# Worked Problems in Binder Design: A Nanobody Against a VOC Family Protein

The target is a VOC family protein from an unclassified Dyella species; the sequence shown may be one domain of it.

Target sequence: MDVTAYLMFDGRCEEAFQFYERCLGGKIQRLVRYSDMPDCPPEMKQAVGDRIAHVNLKVDGCMLMGSDSGDPQKYPHEGYKGFSVCINSQDVDQAEKVFQALSEQATTITMPLSKTSWSERFGMLVDRYGVEWMVNVDMRG

The binder is a nanobody, numbered sequentially along its chain.

Starting design: QVQLQESGGGLVQAGGSLRLSCAASGSVGFILEAGWYRQAPGKQREFVAISLGSLIWYAGSVKGRFTISRDNAKNTVYLQMNSLEPEDTAVYYCNVFILGESYWGQGTQVTVSA

In silico complex, binder last:
């Protein structure tokens, strides 16, 4: 059994996941557009064709997933509230590079990456797409 | 693994009605998109109806006569076919899209006699 985040976007999913691929050093393994679906009719292609129906990004042994809403006019994207995507690393240099990369054009640097009384490095940010991240390196001796 | 089971096809007189069902079983997650397609002998497969959230599209030839619907509690997709015409004769296929994967049923034959 695996548990992973599924991030919903409002037309920016492909751009966001390409950004995350660069920041996290992972690999997009699958990217499906609504227009890639079987015999996509012209009316559907015009309405939602360029939007992403599903994308997977593999990072080490983990997976991040996402899509664009198929009905943005009736179910508009309302942003992200009440959760964060947490990146746990055992490598301080990796954590610093990842945090800096995600910080590019970030909406907010909630907490700059730094050593705390309970973490070797911890930081929080809201990225350019409105997704909230935590980056953490455990104190393991 | 998701498996689709279509039912409800058969022989019907012109002007009649049929209701097709497509039950999804196995590791069924959230069905993002569901659709019905058909293929008459010697012709290319064509879409009949597609449901994506609240958005629904119909082929021009069936609009007003066919209705796609879903019962998410039963993981089942339906096609209500009214005012059937001989030109509706075809094998009807169910298609669903779940977490990045597209799944097809085996097809069910609909034959409309004059």
């Amino acid at each position: 059994m695996d548990v992973t985040a599924y991030l919903m976007f409002d037309g920016r999913c492909e751009e966001a996941f390409q950004f995350y691929e660069r920041c996290l050093g992972g690999k997009i393994q699958r990217l499906v557009r609504y227009s890639d679906m079987p015999d996509c009719p012209p009316e559907m292609k015009q309405a939602v064709g360029d939007r992403i129906a599903h994308v997977n990004l593999k990072v080490d042994g983990c997976m991040l997933m996402g899509s664009d809403s198929g009905d943005p006019q009736k179910y508009p994207h309302e942003g992200y509230k009440g959760f964060s995507v947490c990146i746990n690393s055992q490598d301080v240099d990796q954590a610093e590079k990842v945090f800096q990369a995600l910080s590019e054009q970030a909406t907010t640097i909630t907490m700059p990456l730094s050593k705390t009384s309970w973490s070797e490095r911890f930081g929080m940010l809201v990225d350019r797409y409105g997704v909230e991240w935590m980056v953490n390196v455990d104190m393991r001796g | 693994q998701v498996q689709l089971q279509e039912s409800g096809g058969g022989l019907v007189q012109a002007g009649g009605s049929l209701r097709l069902s497509c039950a999804a079983s196995g590791s069924v997650g959230f069905i993002l998109e569901a659709g019905w397609y058909r293929q008459a002998p010697g012709k290319q497969r064509e879409f009949v109806a597609i449901s994506l959230g609240s958005l629904i599209w119909y082929a021009g030839s069936v609009k007003g006569r066919f209705t796609i619907s879903r019962d998410n509690a039963k993981n089942t997709v339906y096609l209500q076919m009214n005012s059937l015409e001989p030109e509706d004769t075809a094998v009807y296929y169910c298609n669903v899209f779940i977490l990045g994967e597209s799944y097809w049923g085996q097809g069910t034959q609909v034959t409309v006699s004059a």

The structures are computed, not measured, and each effect reported below rests on how a structure prediction model scores the interface. Whether any design really binds is unknown.

The modelled site is a mostly nonpolar patch with a charged rim. Target Y34, E43, M44 and V48 lie in helices; Y6, R30, V32, A53 and H54 lie in strands; M37, P38, D39, P41, G70, D71 and K74 lie in loops. In the starting design, binder F97 sits among V32, M37, A53 and H54, while R45 pairs with D39 and E101 with R30. This is the first baseline. Each design is compared with the current baseline and replaces it only if it ranks higher.

## 1. I50R with L99F

Problem: Binder I50 (CDR2) packs on target P41 and M44, and L99 (CDR3) on Y6 and H54. What happens if I50 becomes arginine and L99 phenylalanine?

Solution: The design ranks level with the baseline, which stays. R50 still covers P41 and M44 and adds M37; F99 keeps both of its contacts. Arginine's long carbon chain can probably lie along nonpolar neighbors much as isoleucine does.

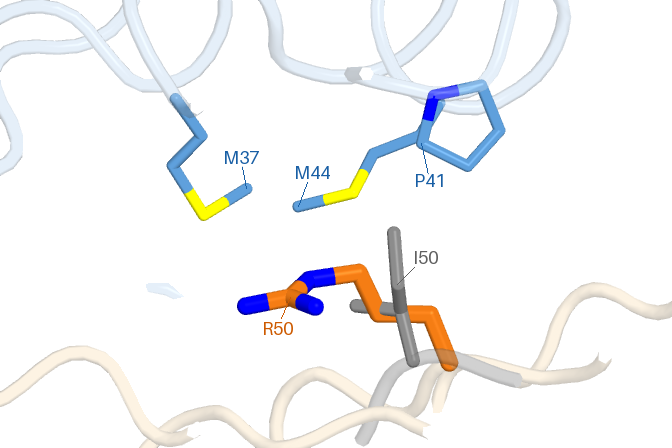
Close-up of I50R near target M37, P41 and M44, with the old side chain gray, the new one orange and the target's residues blue. The close-ups each come from a single predicted structure, whose polar contacts are dashed; some don't hold up in repeat predictions, and the text doesn't count them.

## 2. L55M

Problem: Binder L55 (CDR2) rests on target D71. Does methionine do the job differently?

Solution: The calculation sees no real difference, and the baseline stays. M55 makes the same contact, as might be expected from two nonpolar side chains of similar size.

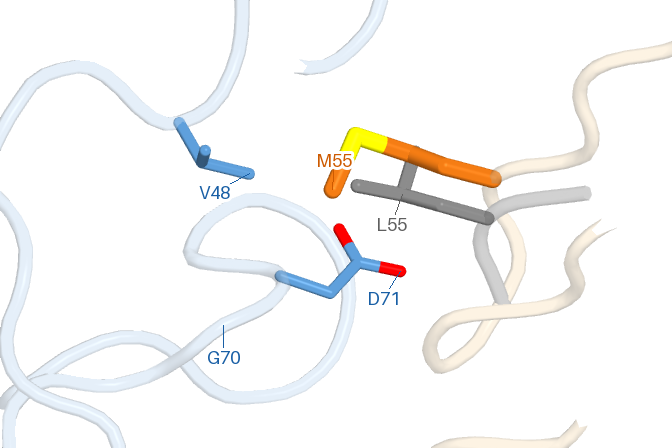
Close-up of L55M near target V48, G70 and D71.

## 3. S54E, L55M and L99M

Problem: Binder S54 (CDR2) hydrogen-bonds to target D71, beside L55 on the same residue; L99 touches Y6 and H54. What do glutamate at 54 and methionine at 55 and 99 do together?

Solution: Again the ranking hardly moves, so the baseline stays. E54 brings a negative charge close to D71, which is also negative. M55 now reaches V48 and P72, and M99 trades H54 for M65. The new nonpolar contacts may offset the repulsion, but the swaps are not separated.

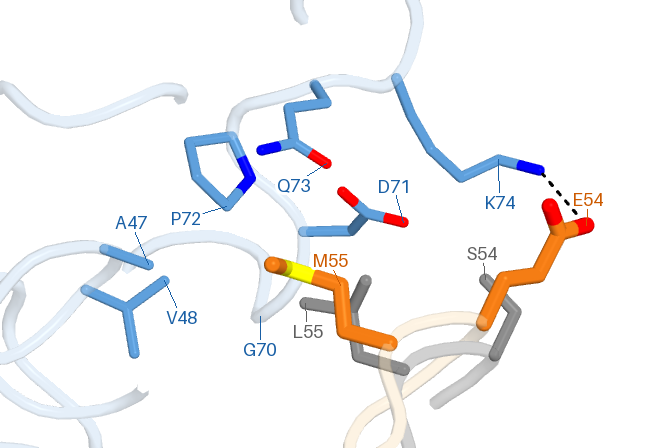
Close-up of S54E and L55M near target V48, D71, P72 and K74.

## 4. G100D

Problem: Binder G100 (CDR3) has no side chain, and its backbone hydrogen-bonds to target R30. Can aspartate, with a charge opposite to arginine's, take its place?

Solution: The design is strongly disfavored by the calculation, and the baseline stays. The model no longer places the binder with confidence, so there are no new contacts to read. Added bulk may cost more here than a favorable charge returns.

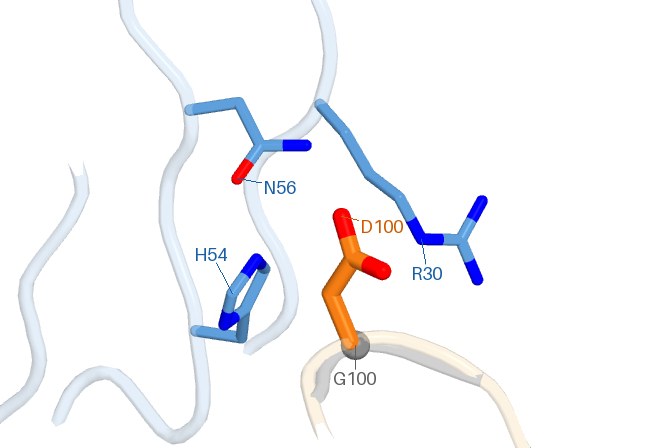
Close-up of G100D, laid onto the baseline's pose, near target R30, H54 and N56.

## 5. S54I with G100R

Problem: S54 offers target D71 a hydrogen bond, and G100 offers R30 one from its backbone. What if they become isoleucine and arginine?

Solution: This design ranks far lower, again without a trustworthy placement, and is not carried forward. I54 cannot make a side-chain hydrogen bond, and R100 adds bulk and a positive charge near R30. Either could hurt; the pair cannot say which does.

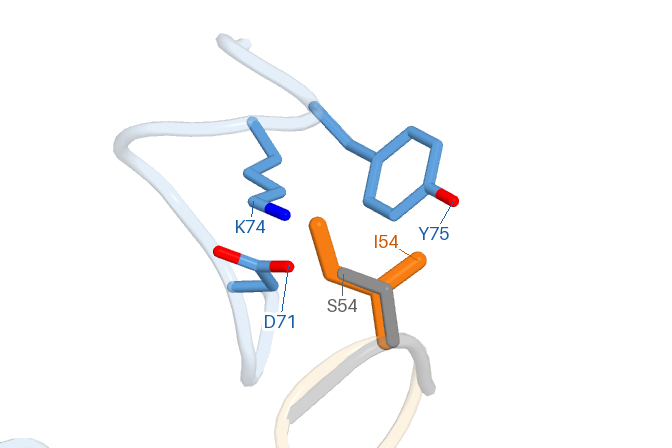
Close-up of S54I, laid onto the baseline's pose, near target D71, K74 and Y75.

## 6. L32V with L52S

Problem: Binder L32 (CDR1) packs on target Y34 and A53, and L52 (CDR2) on Y34 and G70. Can both side chains be trimmed, to valine and serine?

Solution: The design ranks lower, and the baseline stays. The binder shifts: V32 touches A53 and H54, S52 keeps only Y34, and elsewhere I50 loses P41, S54 loses its bond to D71 and F97 loses A53. Smaller side chains probably fill the nonpolar surface less well, though the share of each swap is unknown.

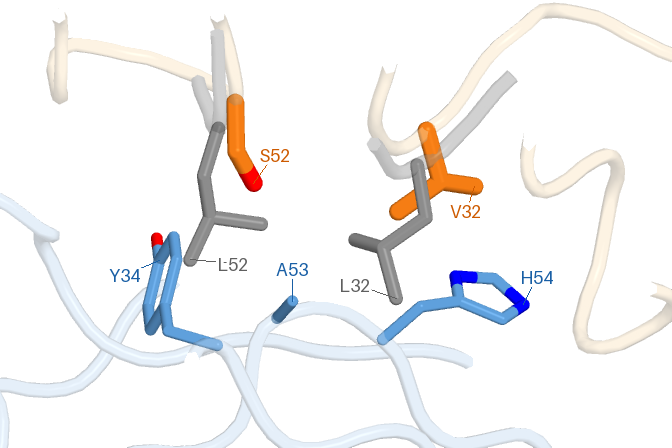
Close-up of L32V and L52S near target Y34, A53 and H54, with the old binder laid onto the new pose.

## 7. L52R with G100Y

Problem: L52 packs on target Y34 and G70; G100 bonds to R30 through its backbone. How do arginine at 52 and tyrosine at 100 fare?

Solution: The design falls far down the ranking, with no dependable placement, and the baseline stands. Both swaps add bulk, and R52 also puts a charge where a nonpolar side chain sat. Their effects are not separated here.

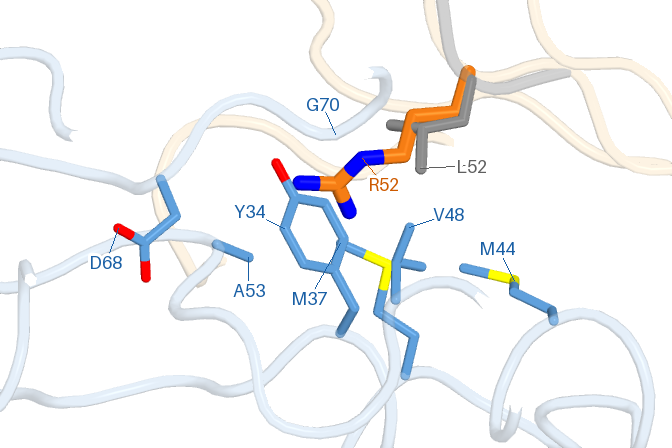
Close-up of L52R, laid onto the baseline's pose, near target Y34, V48 and G70.

## 8. N95D with L99Y

Problem: Binder N95 (CDR3) makes only marginal contact with target P38, while L99 packs on Y6 and H54. What do aspartate and tyrosine do in their places?

Solution: The calculation strongly disfavors the design, and the baseline stays. The binder loses its confident placement, so contacts cannot explain the drop. L99F was tolerated in another pairing, so an aromatic ring at 99 is not an obvious culprit.

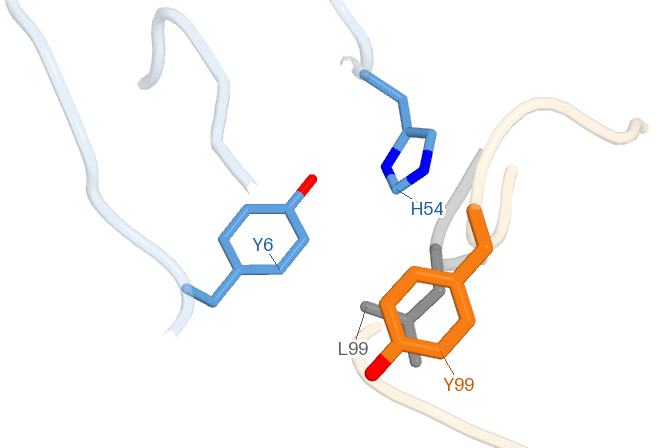
Close-up of L99Y near target Y6 and H54.

## 9. G100A

Problem: Alanine is the smallest step up from glycine. Can binder position 100, whose backbone bonds to target R30, accept it?

Solution: No: the design ranks far lower, its placement is no longer confident, and the baseline is kept. With no charge and only one added carbon, this swap suggests that even a little bulk is costly here.

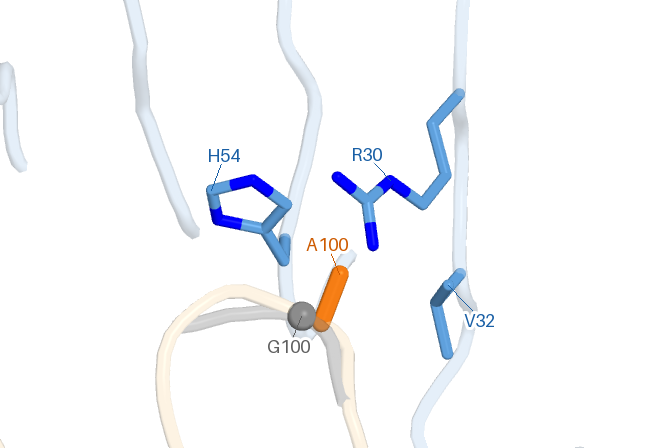
Close-up of G100A near target R30, V32 and H54.

## 10. S102I

Problem: Binder S102 (CDR3) only grazes target P38. What does isoleucine do there?

Solution: The design ranks higher and becomes the new baseline. I102 now packs against P38. A larger nonpolar side chain likely suits proline better than a small polar one.

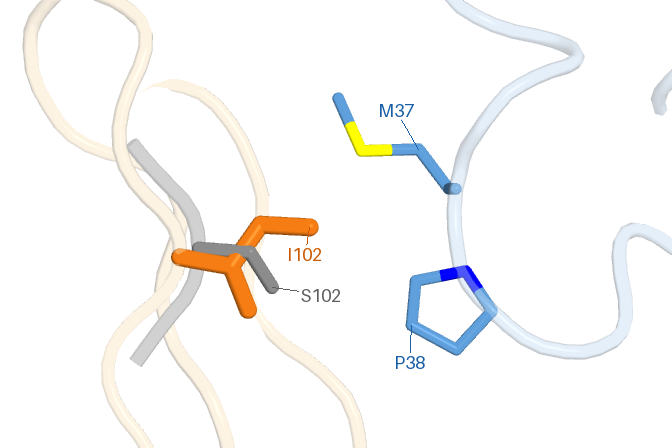
Close-up of S102I near target M37 and P38.

## 11. G100Y

Problem: On the new baseline, G100 still bonds to target R30 through its backbone. What does tyrosine do there by itself?

Solution: The design is disfavored, though less severely than G100D or G100A, and the baseline stays. Y100 keeps the backbone bond and packs on R30 and H54, but L32 loses Y34. The added bulk may disturb neighboring contacts.

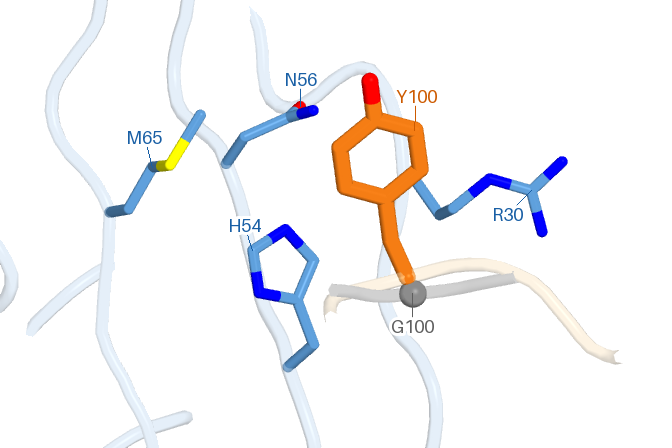
Close-up of G100Y near target R30, H54 and M65.

## 12. E33L with S54D

Problem: Binder E33 (CDR1) packs on target M37; S54 bonds to D71 and touches K74. What if they become leucine and aspartate?

Solution: The design ranks higher and is the new baseline. L33 packs on Y34 as well as M37; D54 gives up the D71 bond but stays against K74, and L52 gains V48. Leucine plausibly suits M37 better than a charged side chain does, but the gain belongs to the pair.

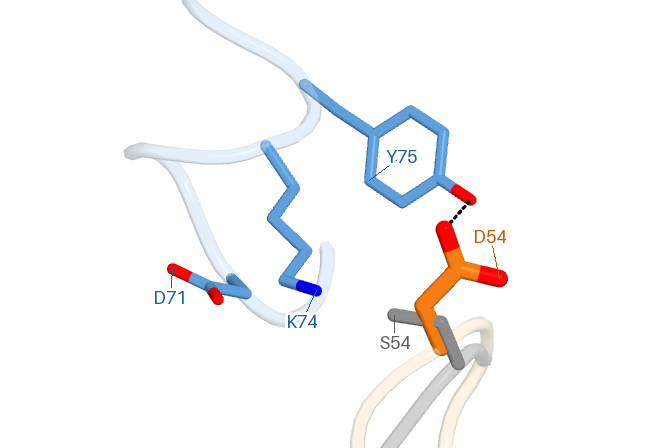
Close-up of S54D near target D71, K74 and Y75.

## 13. L32Q, L55N and E101Y

Problem: L32 packs on target Y34 and A53, L55 on D71, and E101 (CDR3) forms a salt bridge with R30. What follows from glutamine, asparagine and tyrosine?

Solution: The calculation favors this design, which becomes the baseline. Q32 hydrogen-bonds to Y34 and to the backbone of A53, N55 barely meets G70 and D71, and Y101 packs on R30 in place of the salt bridge. Q32's new bonds may help, but the three swaps are not isolated.

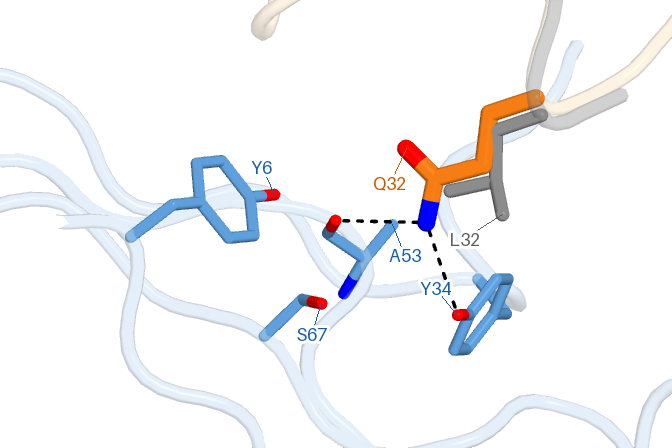
Close-up of L32Q near target Y34 and A53.

## 14. I50L, L52F and Y101E

Problem: I50 packs on target P41 and M44, L52 on Y34 and G70, and Y101 on R30. Do leucine, phenylalanine and a return to glutamate improve on them?

Solution: The design ranks far lower, and the baseline stays. Yet L50 keeps its contacts, F52 adds V48, and E101 regains its salt bridge. F47 does lose its backbone bond to D39, but the contacts do not account for so large a drop.

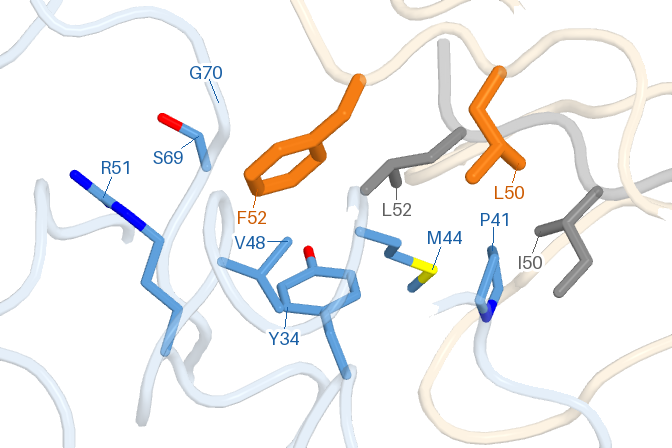
Close-up of I50L and L52F near target Y34, P41, M44 and V48.

## 15. D54L, G100A and Y101R

Problem: D54 packs on target K74 and bonds to Y75, G100's backbone bonds to R30, and Y101 packs on R30. What do leucine, alanine and arginine do?

Solution: This design is strongly disfavored, and the baseline stays. L54 keeps K74 and A100 keeps its backbone bond, but R101 finds no steady partner, perhaps because it and R30 are both positive. The blame remains shared.

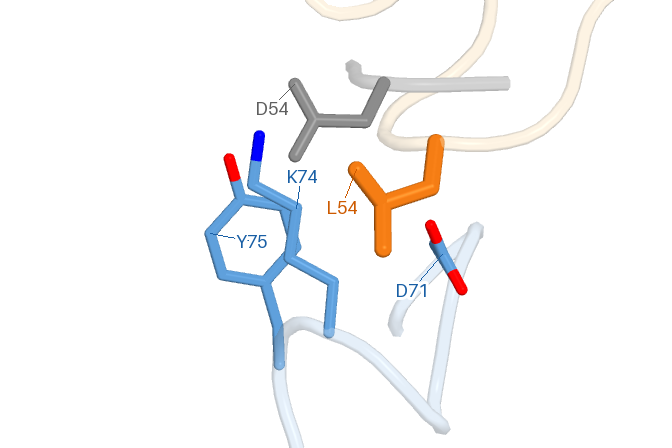
Close-up of D54L near target D71, K74 and Y75.

## 16. F97W

Problem: Binder F97 (CDR3) packs on target V32, M37, A53 and H54. Is a larger aromatic better?

Solution: Tryptophan ranks lower, and the baseline stays. W97 gains D36 but loses H54, while Q32 and L33 lose Y34 and I102 loses M37. The extra size probably crowds this spot.

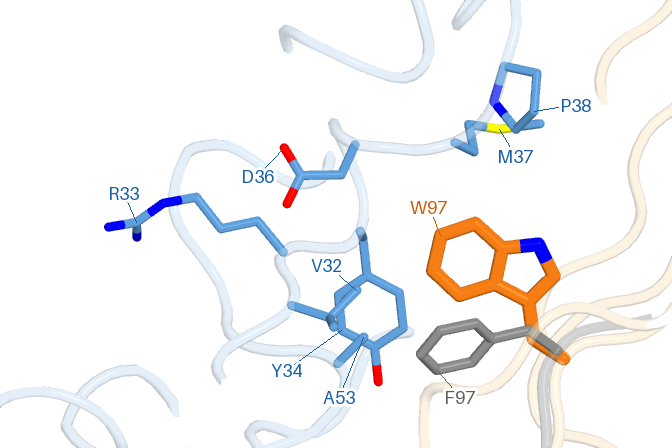
Close-up of F97W near target V32, D36, M37 and A53.

## 17. L99Q, G100S and Y101G

Problem: L99 packs on target Y6 and H54, G100's backbone bonds to R30, and Y101 packs on R30. Can glutamine, serine and glycine replace them?

Solution: The design ranks far lower, and the baseline stays. Q99 keeps its contacts and S100 its backbone bond, but G101 scarcely meets R30, as expected without a side chain. Which swap costs most is unresolved.

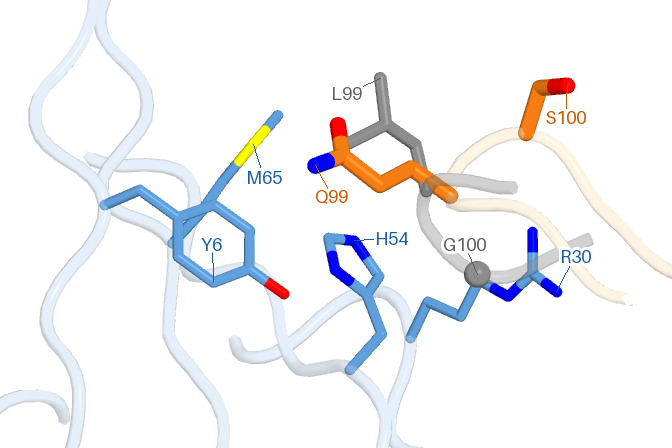
Close-up of L99Q and G100S near target Y6, R30, H54 and M65.

## 18. D54T

Problem: D54 packs on target K74 and bonds to Y75. Does threonine, polar but uncharged, serve as well?

Solution: It ranks about even, so the baseline stays. T54 turns to D71, bonding through both backbone and side chain, while I102 loses M37. One set of polar contacts seems to stand in for another.

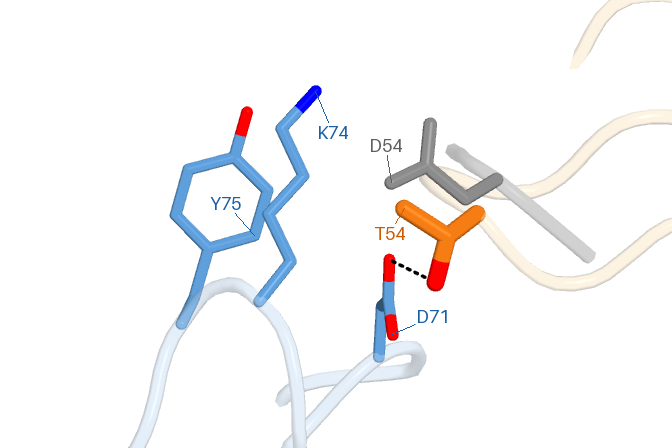
Close-up of D54T near target D71, K74 and Y75.

## What this target wants from a binder

The best design overall is the one from problem 13, predicted to be far better than the start. It carries L32Q, E33L, S54D, L55N, E101Y and S102I.

Final design: QVQLQESGGGLVQAGGSLRLSCAASGSVGFIQLAGWYRQAPGKQREFVAISLGDNIWYAGSVKGRFTISRDNAKNTVYLQMNSLEPEDTAVYYCNVFILGYIYWGQGTQVTVSA

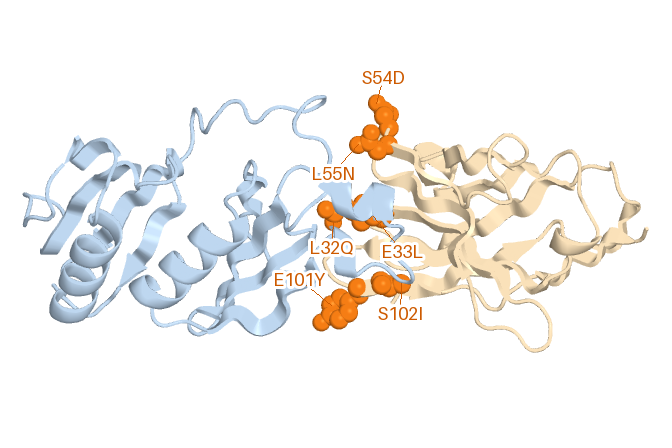
The whole final complex, target pale blue and binder pale orange, with the side chains that differ from the start as orange spheres.

The predictions favor a nonpolar core with polar contacts around it. At 97, phenylalanine suits V32, M37, A53 and H54 better than tryptophan. At 102, isoleucine against P38 is the one gain credited to a single swap. Leucine at 33, facing Y34 and M37, arrives in a winning pair, so its own share is uncertain.

Position 100 is best left as glycine: aspartate, alanine and tyrosine each lose there alone, even though tyrosine keeps the backbone bond to R30. Leucine is the safe choice at 52, since every design that changes it ranks lower, though always alongside other swaps.

Near K74 and D71, position 54 accepts several polar side chains; isoleucine and leucine appear there only in losing combinations. Position 55 looks forgiving. Glutamine at 32 and tyrosine at 101 belong to the best design, but neither is tested alone. What to avoid most clearly is any side chain at 100 and excess bulk at 97.